Engineer: A tryptophan stands out among the leucines and isoleucines at this site on the target, an antitoxin Xre-like helix-turn-helix domain-containing protein from Alphaproteobacteria.

Target sequence: MQFATIHPITARPDLPVITDEEAAVLARTTVNLFRAWGLADSEARVLLGGMAQRTWARWKAGDIGRIDRDLRARMAILMGIQKALR

Starting minibinder, 94 residues: DYKLVEKKLKVFKKLKKRIRKDIKKKPTLRSYLIGYGIYKFMEFQLEIIAKELKKKAKKNPEARRLYREVKRMKKTIKRGIKRVEKKIEKLEKQ

Backbone model:
Amino acid sequence: MQFATIHPITARPDLPVITDEEAAVLARTTVNLFRAWGLADSEARVLLGGMAQRTWARWKAGDIGRIDRDLRARMAILMGIQKALR
Amino acid sequence: DYKLVEKKLKVFKKLKKRIRKDIKKKPTLRSYLIGYGIYKFMEFQLEIIAKELKKKAKKNPEARRLYREVKRMKKTIKRGIKRVEKKIEKLEKQ
């Protein structure tokens, strides 16, 4: 049951818009999970689409800038995982 | 850049091996969920890479070779996702 809720969020076509505030939360969640998972910086950057080292360093420091739509969608998967791990 | 693709594939192979090792050591809901998340991120990246390489594969033998490698890795990752999904469903029952 819980696992099914972490699959793609596809409930409604008009729903996928993620605000900048929500995207920042997703980014901080991603940082926390990747660090808890023990990923090296280079591995985290590759999983995030080749993110620049400077950008990744800023994310780790809590400095979250704009996040494109494709990256937001990928990070949304992590919200279901975080829920399941609590 | 084809060298960048090869570097990404090496990272993905390493992470796939680590996911399998972690699950074998601790077959818990936590390790399966972590594996699922990392597999899904790799799947997203492999889909993008495959699309880019497919555009160039007609004219470039190196792009064609890498396209085949990416497709093989994507197939392996999709199988891993299915296995992890089944295990998660089992563990959520009890």

Where does the binder sit?

Analyst: Its helix 1 lies along the target's E43, V46 and L47, helix 2 crosses that tryptophan, W37, and the stretch from R74 to L85, and helix 3 reaches F3. All structures and binding effects here are computed and would take experiments to confirm. Each mutant is compared with the parent, the best design so far.

Engineer: Imagine a binder differing only by F12A. How does its affinity compare?

Analyst: Lower, by prediction. In helix 1, F12 rests against the target's V46. With alanine there is no reliable binding arrangement, perhaps because a methyl group cannot replace the ring's hydrophobic cover.

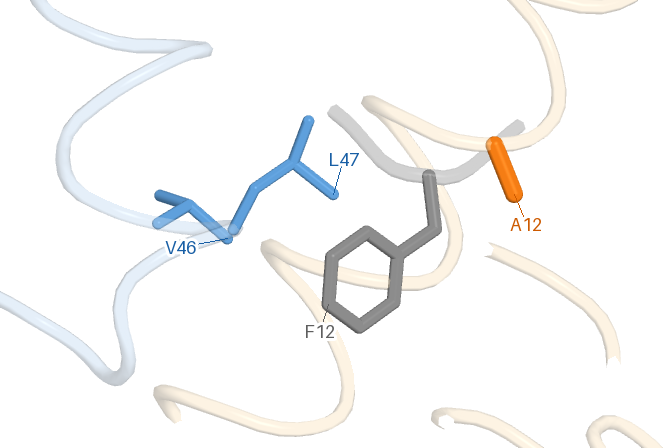
F12A near target V46 and L47, with the old side chain gray, the new one orange and target residues blue. Throughout, dashed lines are the polar contacts of just the one model drawn; some don't hold up in repeat predictions, and the text doesn't count them.

Engineer: Does K54Y make it stick better?

Analyst: Yes, predicted binding improves, and this becomes the parent. Neither lysine nor tyrosine at this helix 2 position touches the target consistently, so the contacts leave the gain unexplained.

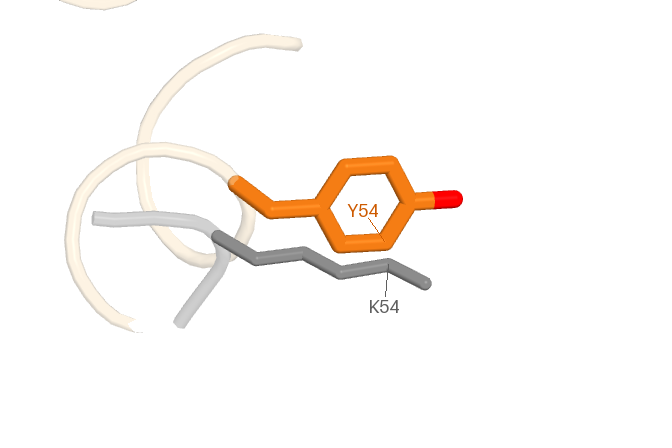
K54Y, with no target residue close enough to draw.

Engineer: Is R18V+K40Q harmful or helpful?

Analyst: Very harmful, the predictions say. R18 in helix 1 lies against the target's W37 and hydrogen-bonds to its backbone, while K40 in helix 2 leans on target I77. The mutant has no convincing placement. Valine cannot make that side-chain bond, but either replacement could be responsible.

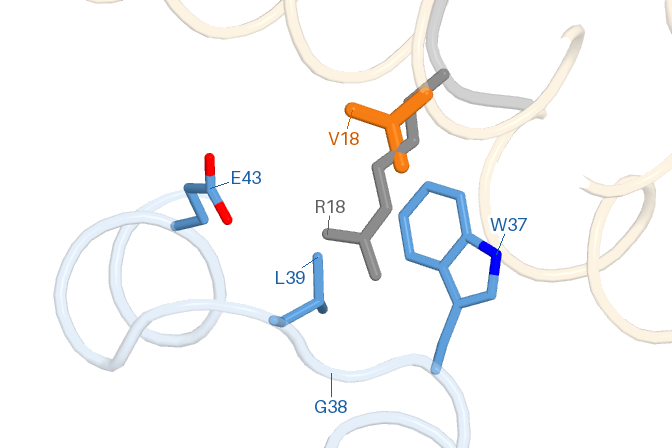
R18V laid onto the parent's pose, near target W37, G38, L39 and E43.

Engineer: Say we introduce F44K. Gain, loss or no real change?

Analyst: A large predicted loss. F44 in helix 2 lies against the target's R74; lysine meets I77 instead. The binder shifts, bringing its K8 near the like-charged R74 and trading K14's salt bridge to target E43 for one from R18. A positive charge probably suits the surroundings of R74 poorly.

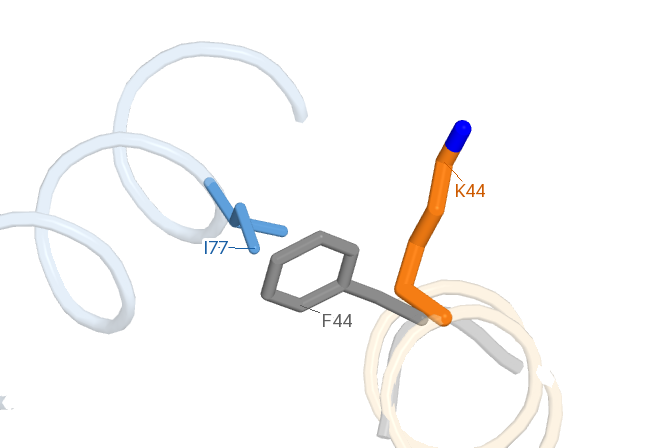
F44K beside target I77, with the old binder laid onto the new pose.

Engineer: Which way does I34A shift affinity?

Analyst: Sharply downward, as modelled. I34 in helix 2 contacts the target's L33 and W37, and the mutant finds no dependable fit. Alanine is probably too short to cover the tryptophan.

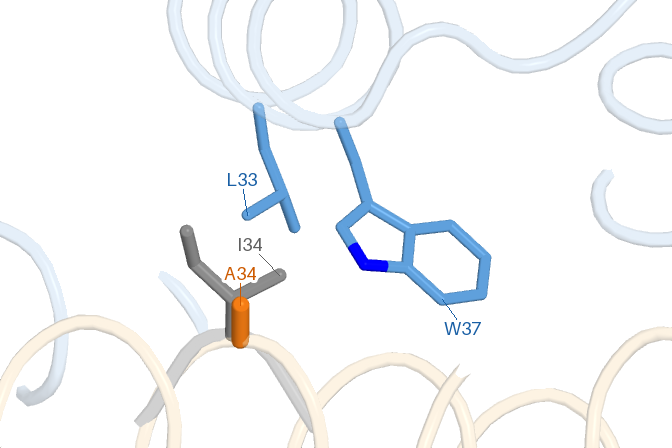
I34A laid onto the parent's pose, near target L33 and W37.

Engineer: Should L4Q+K51A go into affinity maturation?

Analyst: No, it is predicted to undermine binding. These positions, in helices 1 and 2, have no lasting target contact before or after. Binder V11 even gains contact with target V46, so the interface does not explain the drop.

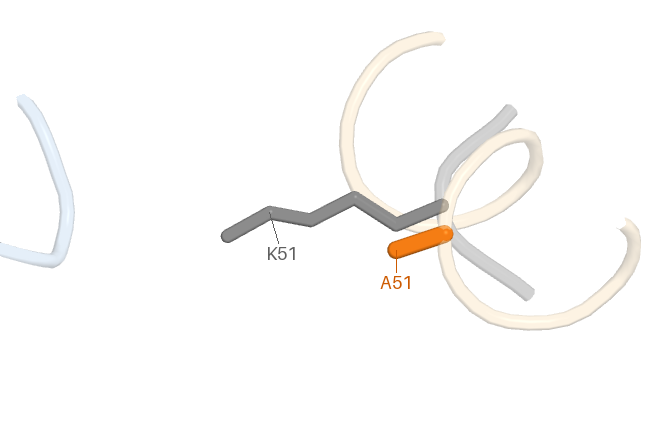
K51A, with no target residue within drawing range.

Engineer: How would a version with Y36L+F44Y compare?

Analyst: Higher in predicted affinity, so both are kept. In helix 2, position 36 moves from the target's F3 and I77 to L85, while Y44 retains R74 and adds I77. The binder repositions, and R18 takes over the E43 salt bridge from K14. Leucine against leucine and a preserved ring are plausible fits, though neither earns separate credit.

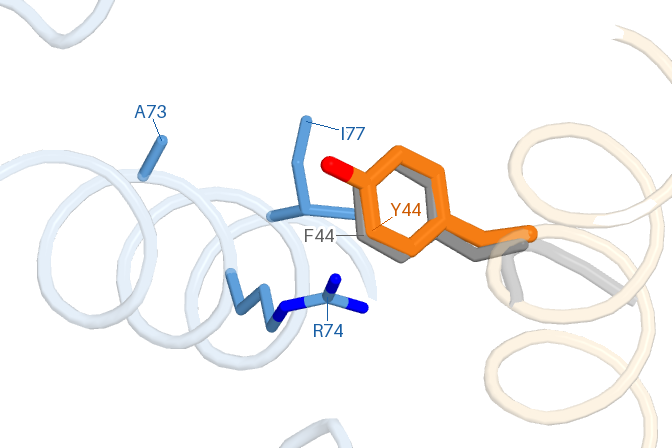
F44Y near target A73, R74 and I77, with the old binder laid onto the new pose.

Engineer: Does L33K+F41Y+Q45L strengthen binding?

Analyst: Yes, in the predictions, and these helix 2 replacements all carry forward. L33 only grazes the target's L85, whereas K33 hydrogen-bonds to its backbone. Y41 bonds to the backbone of target L47 and still contacts L47, L78 and I81, giving up F34, R74 and I77. L45 stays against L47 without glutamine's hydrogen bonds to that backbone and R74. The benefit belongs to the set.

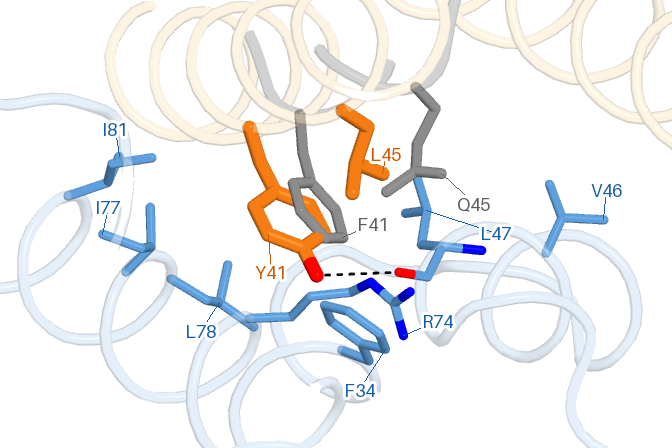
F41Y and Q45L among target F34, V46, L47, R74, I77, L78 and I81.

Engineer: Does I34L+K40L+E47I help or harm?

Analyst: It harms predicted binding. Binder positions 34 and 40 keep their partners, target W37 and I81, and position 47, also in helix 2, remains out of steady contact. Y44 loses target R74, while binder L36, E85 and I88 pick up F3. The contacts single out no cause.

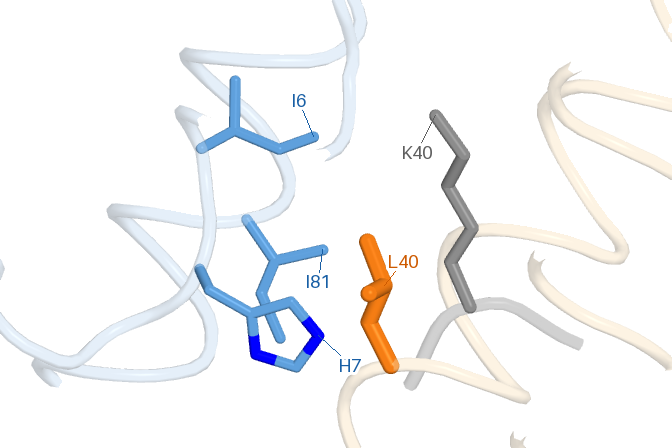
K40L near target I6, H7 and I81.

Engineer: With K8N+Y41F, is there a gain, a loss or neither?

Analyst: No real predicted change, so the parent stays. N8 in helix 1 touches the target's V46, as lysine does. F41 loses the backbone bond to L47 but adds R74 and I77, which may compensate. The binder shifts, and Y44 leaves R74.

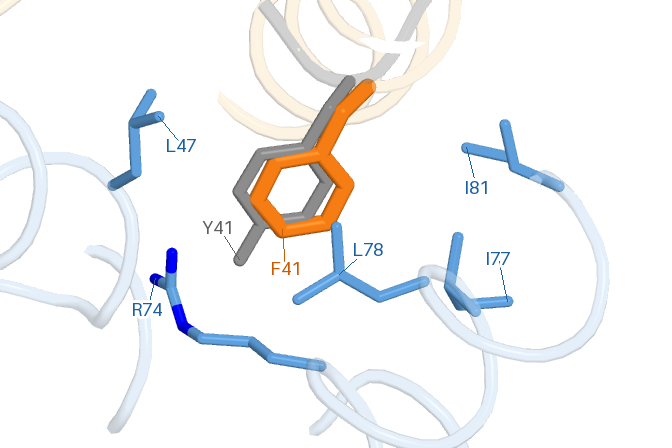
Y41F among target L47, R74, I77, L78 and I81.

Engineer: In which direction does L15A move affinity?

Analyst: Steeply down, by computation. L15 in helix 1 nestles against the target's E43 and L47, and with alanine no trustworthy complex emerges. Trimming the leucine probably leaves a hydrophobic gap.

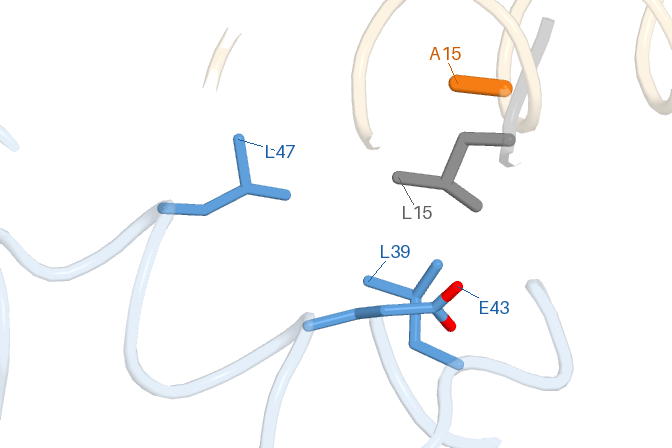
L15A near target L39, E43 and L47.

Engineer: Is Y41F by itself worth including?

Analyst: It is optional; predicted binding is about the same, and the parent stands. Phenylalanine keeps the target's L47, L78 and I81 and adds R74, without the backbone bond. The ring therefore seems to matter more than the hydroxyl.

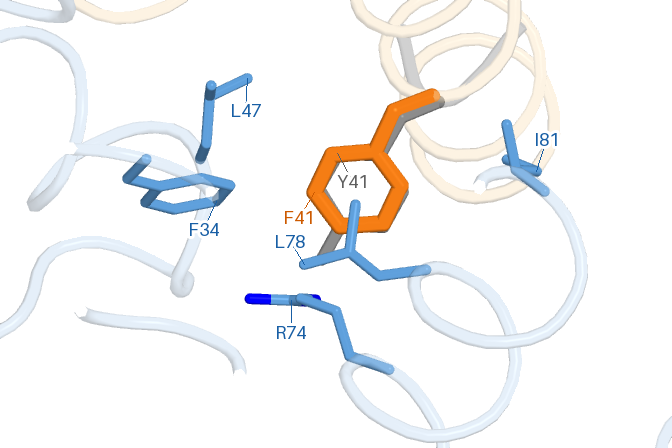
Y41F among target F34, L47, R74, L78 and I81.

Engineer: Picture the parent with R18Q+I34V+L36I. How does it compare?

Analyst: Far lower in predicted affinity. In the parent, these positions supply a salt bridge to target E43 and packing against W37 and L85; the mutant has no credible docking. Lost charge, shorter reach and beta-branching within a helix could each contribute.

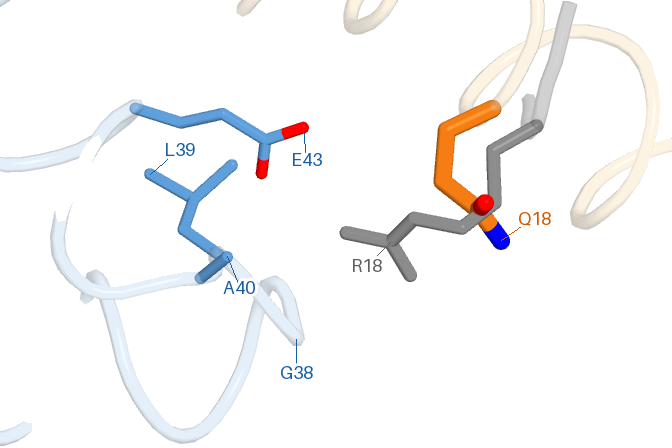
R18Q near target G38, L39, A40 and E43.

Engineer: Does L4Q+V11L+K40L make it hold on better?

Analyst: Yes, modelled binding improves, making this the parent. In helix 1, Q4 has no steady contact, but L11 extends valine's reach from the target's E43 and V46 to L47. L40 keeps I81 and adds F3. As the binder shifts, K14 regains its E43 salt bridge, while K8 loosens from V46 and Y44 leaves R74. L4Q and K40L both appear in earlier losing mutants, which makes V11L a tempting but unproven explanation.

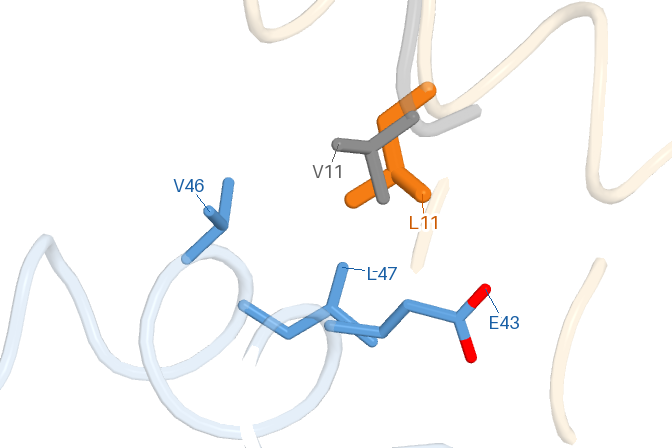
V11L near target E43, V46 and L47.

Engineer: Is D22N+Y44M+E92K helpful or harmful?

Analyst: Strongly harmful, by prediction. Positions 22 and 92, in helices 1 and 3, stay out of regular contact. M44 keeps the target's I77 and adds I81, but the binder moves and K14 loses its bridge to E43. That rearrangement may be the cost, whichever replacement drives it.

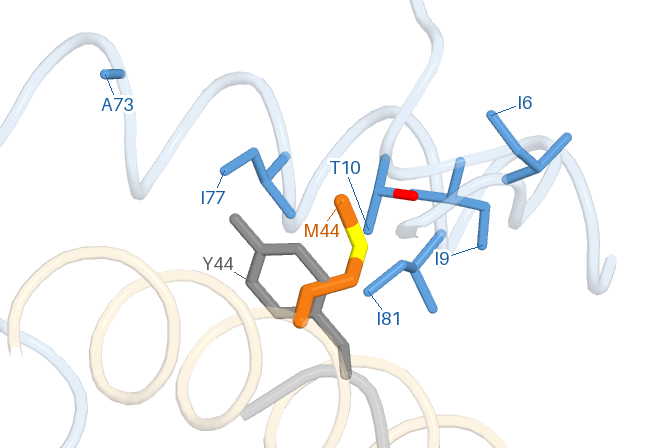
Y44M near target I6, I9, T10, A73, I77 and I81.

Engineer: Suppose we make G37A+Y44M. Gain, loss or no change?

Analyst: A large computed loss. Binder G37 in helix 2 just brushes the target's W37, I81 and L85; alanine presses against W37. M44 again touches I77 and I81. The binder shifts, L11 loses E43 and L47, and the K14 bridge breaks. The added methyl may crowd a close approach, though Y44M confounds that reading.

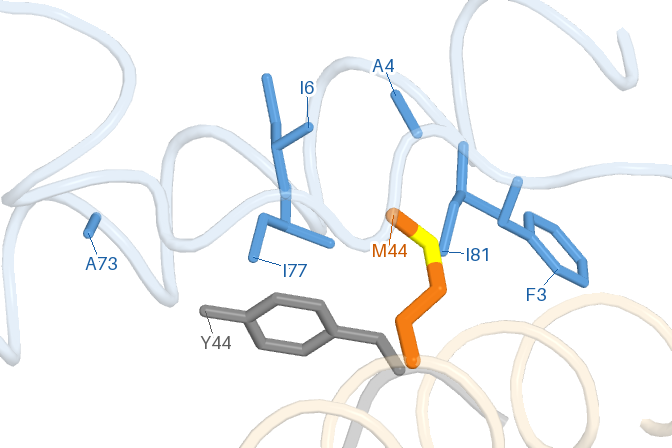
Y44M near target F3, A4, I6, A73, I77 and I81.

Engineer: Where does I34K+Y44M+E52D send affinity?

Analyst: Probably neither way in the predictions, so the parent stays. K34 still contacts the target's W37, presumably through its long carbon chain. M44 meets R74 and I77, and position 52 in helix 2 has no steady partner. Methionine at 44 can thus be tolerated, so it alone may not explain those two losses.

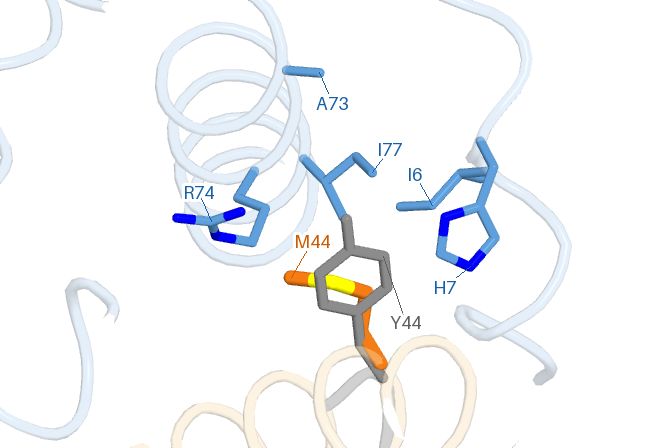
Y44M near target I6, H7, A73, R74 and I77.

Engineer: Should K8E+E52D be taken forward?

Analyst: It is optional, with predicted binding unaffected, and it is not kept. E8 rests on the target's V46, which lysine only skims, and D52 stays out of contact. Y41 loses target I77 and L45 loses L47. Position 8 seems relaxed about charge.

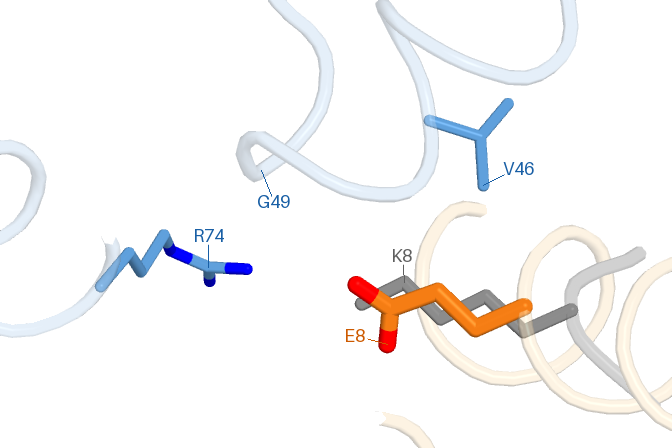
K8E near target V46, G49 and R74.

Engineer: How would affinity compare with I34K+Y41F+I48M?

Analyst: Comparable, as modelled, leaving the parent in place. K34 again lies on the target's W37. F41 gives up the backbone bond but adds W37 and R74 to its contacts. M48 in helix 2 only grazes D70 and R74, where isoleucine has no stable contact. Packing seems broadly preserved.

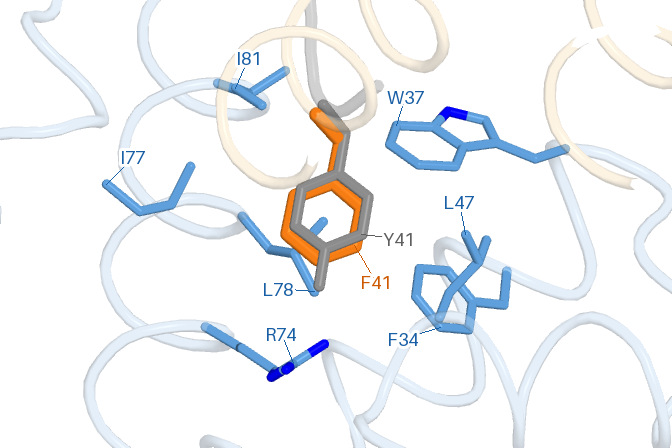
Y41F among target F34, W37, L47, R74, I77, L78 and I81.

Engineer: Which design comes out best overall?

Analyst: The one carrying L4Q+V11L+L33K+Y36L+K40L+F41Y+F44Y+Q45L+K54Y. It is predicted to bind far better than the start, with a confidently modelled interface.

Its sequence: DYKQVEKKLKLFKKLKKRIRKDIKKKPTLRSYKIGLGIYLYMEYLLEIIAKELYKKAKKNPEARRLYREVKRMKKTIKRGIKRVEKKIEKLEKQ

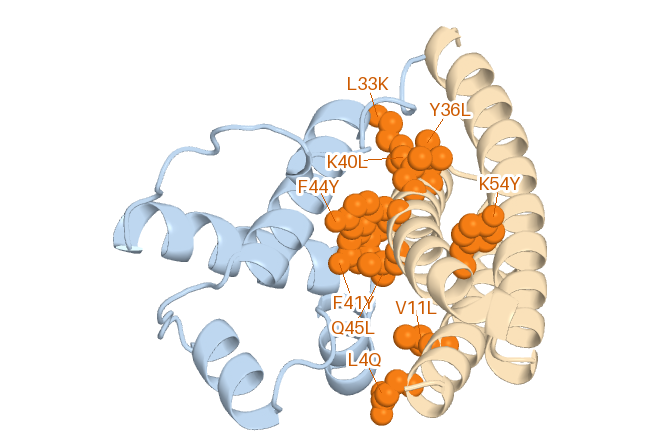
The whole final complex, target pale blue and binder pale orange, with side chains that differ from the start as orange spheres.

Engineer: What does this target want from a binder?

Analyst: The predictions favor hydrophobic cover with charged partners for target E43. Binder helix 1 does best with bulk at 12 and 15, leucine at 11 facing target V46 and L47, and K14 and R18 pairing with E43.

In helix 2, they favor a ring at 41, tyrosine or phenylalanine, against target L47, L78 and I81. Position 34 needs enough reach to cover W37, which isoleucine or lysine provides, and tyrosine at 44 beside I77 is safer than methionine. Leucines at 36, 40 and 45 and lysine at 33 complete the contacts with target F3, I81, L47 and L85, though their support comes only from combinations. Y54 helps for reasons the contacts do not show.

The predictions argue against alanine at 12, 15 or 34 and lysine at 44. Replacing R18 or enlarging binder G37 also looks risky, although both appear only alongside other replacements.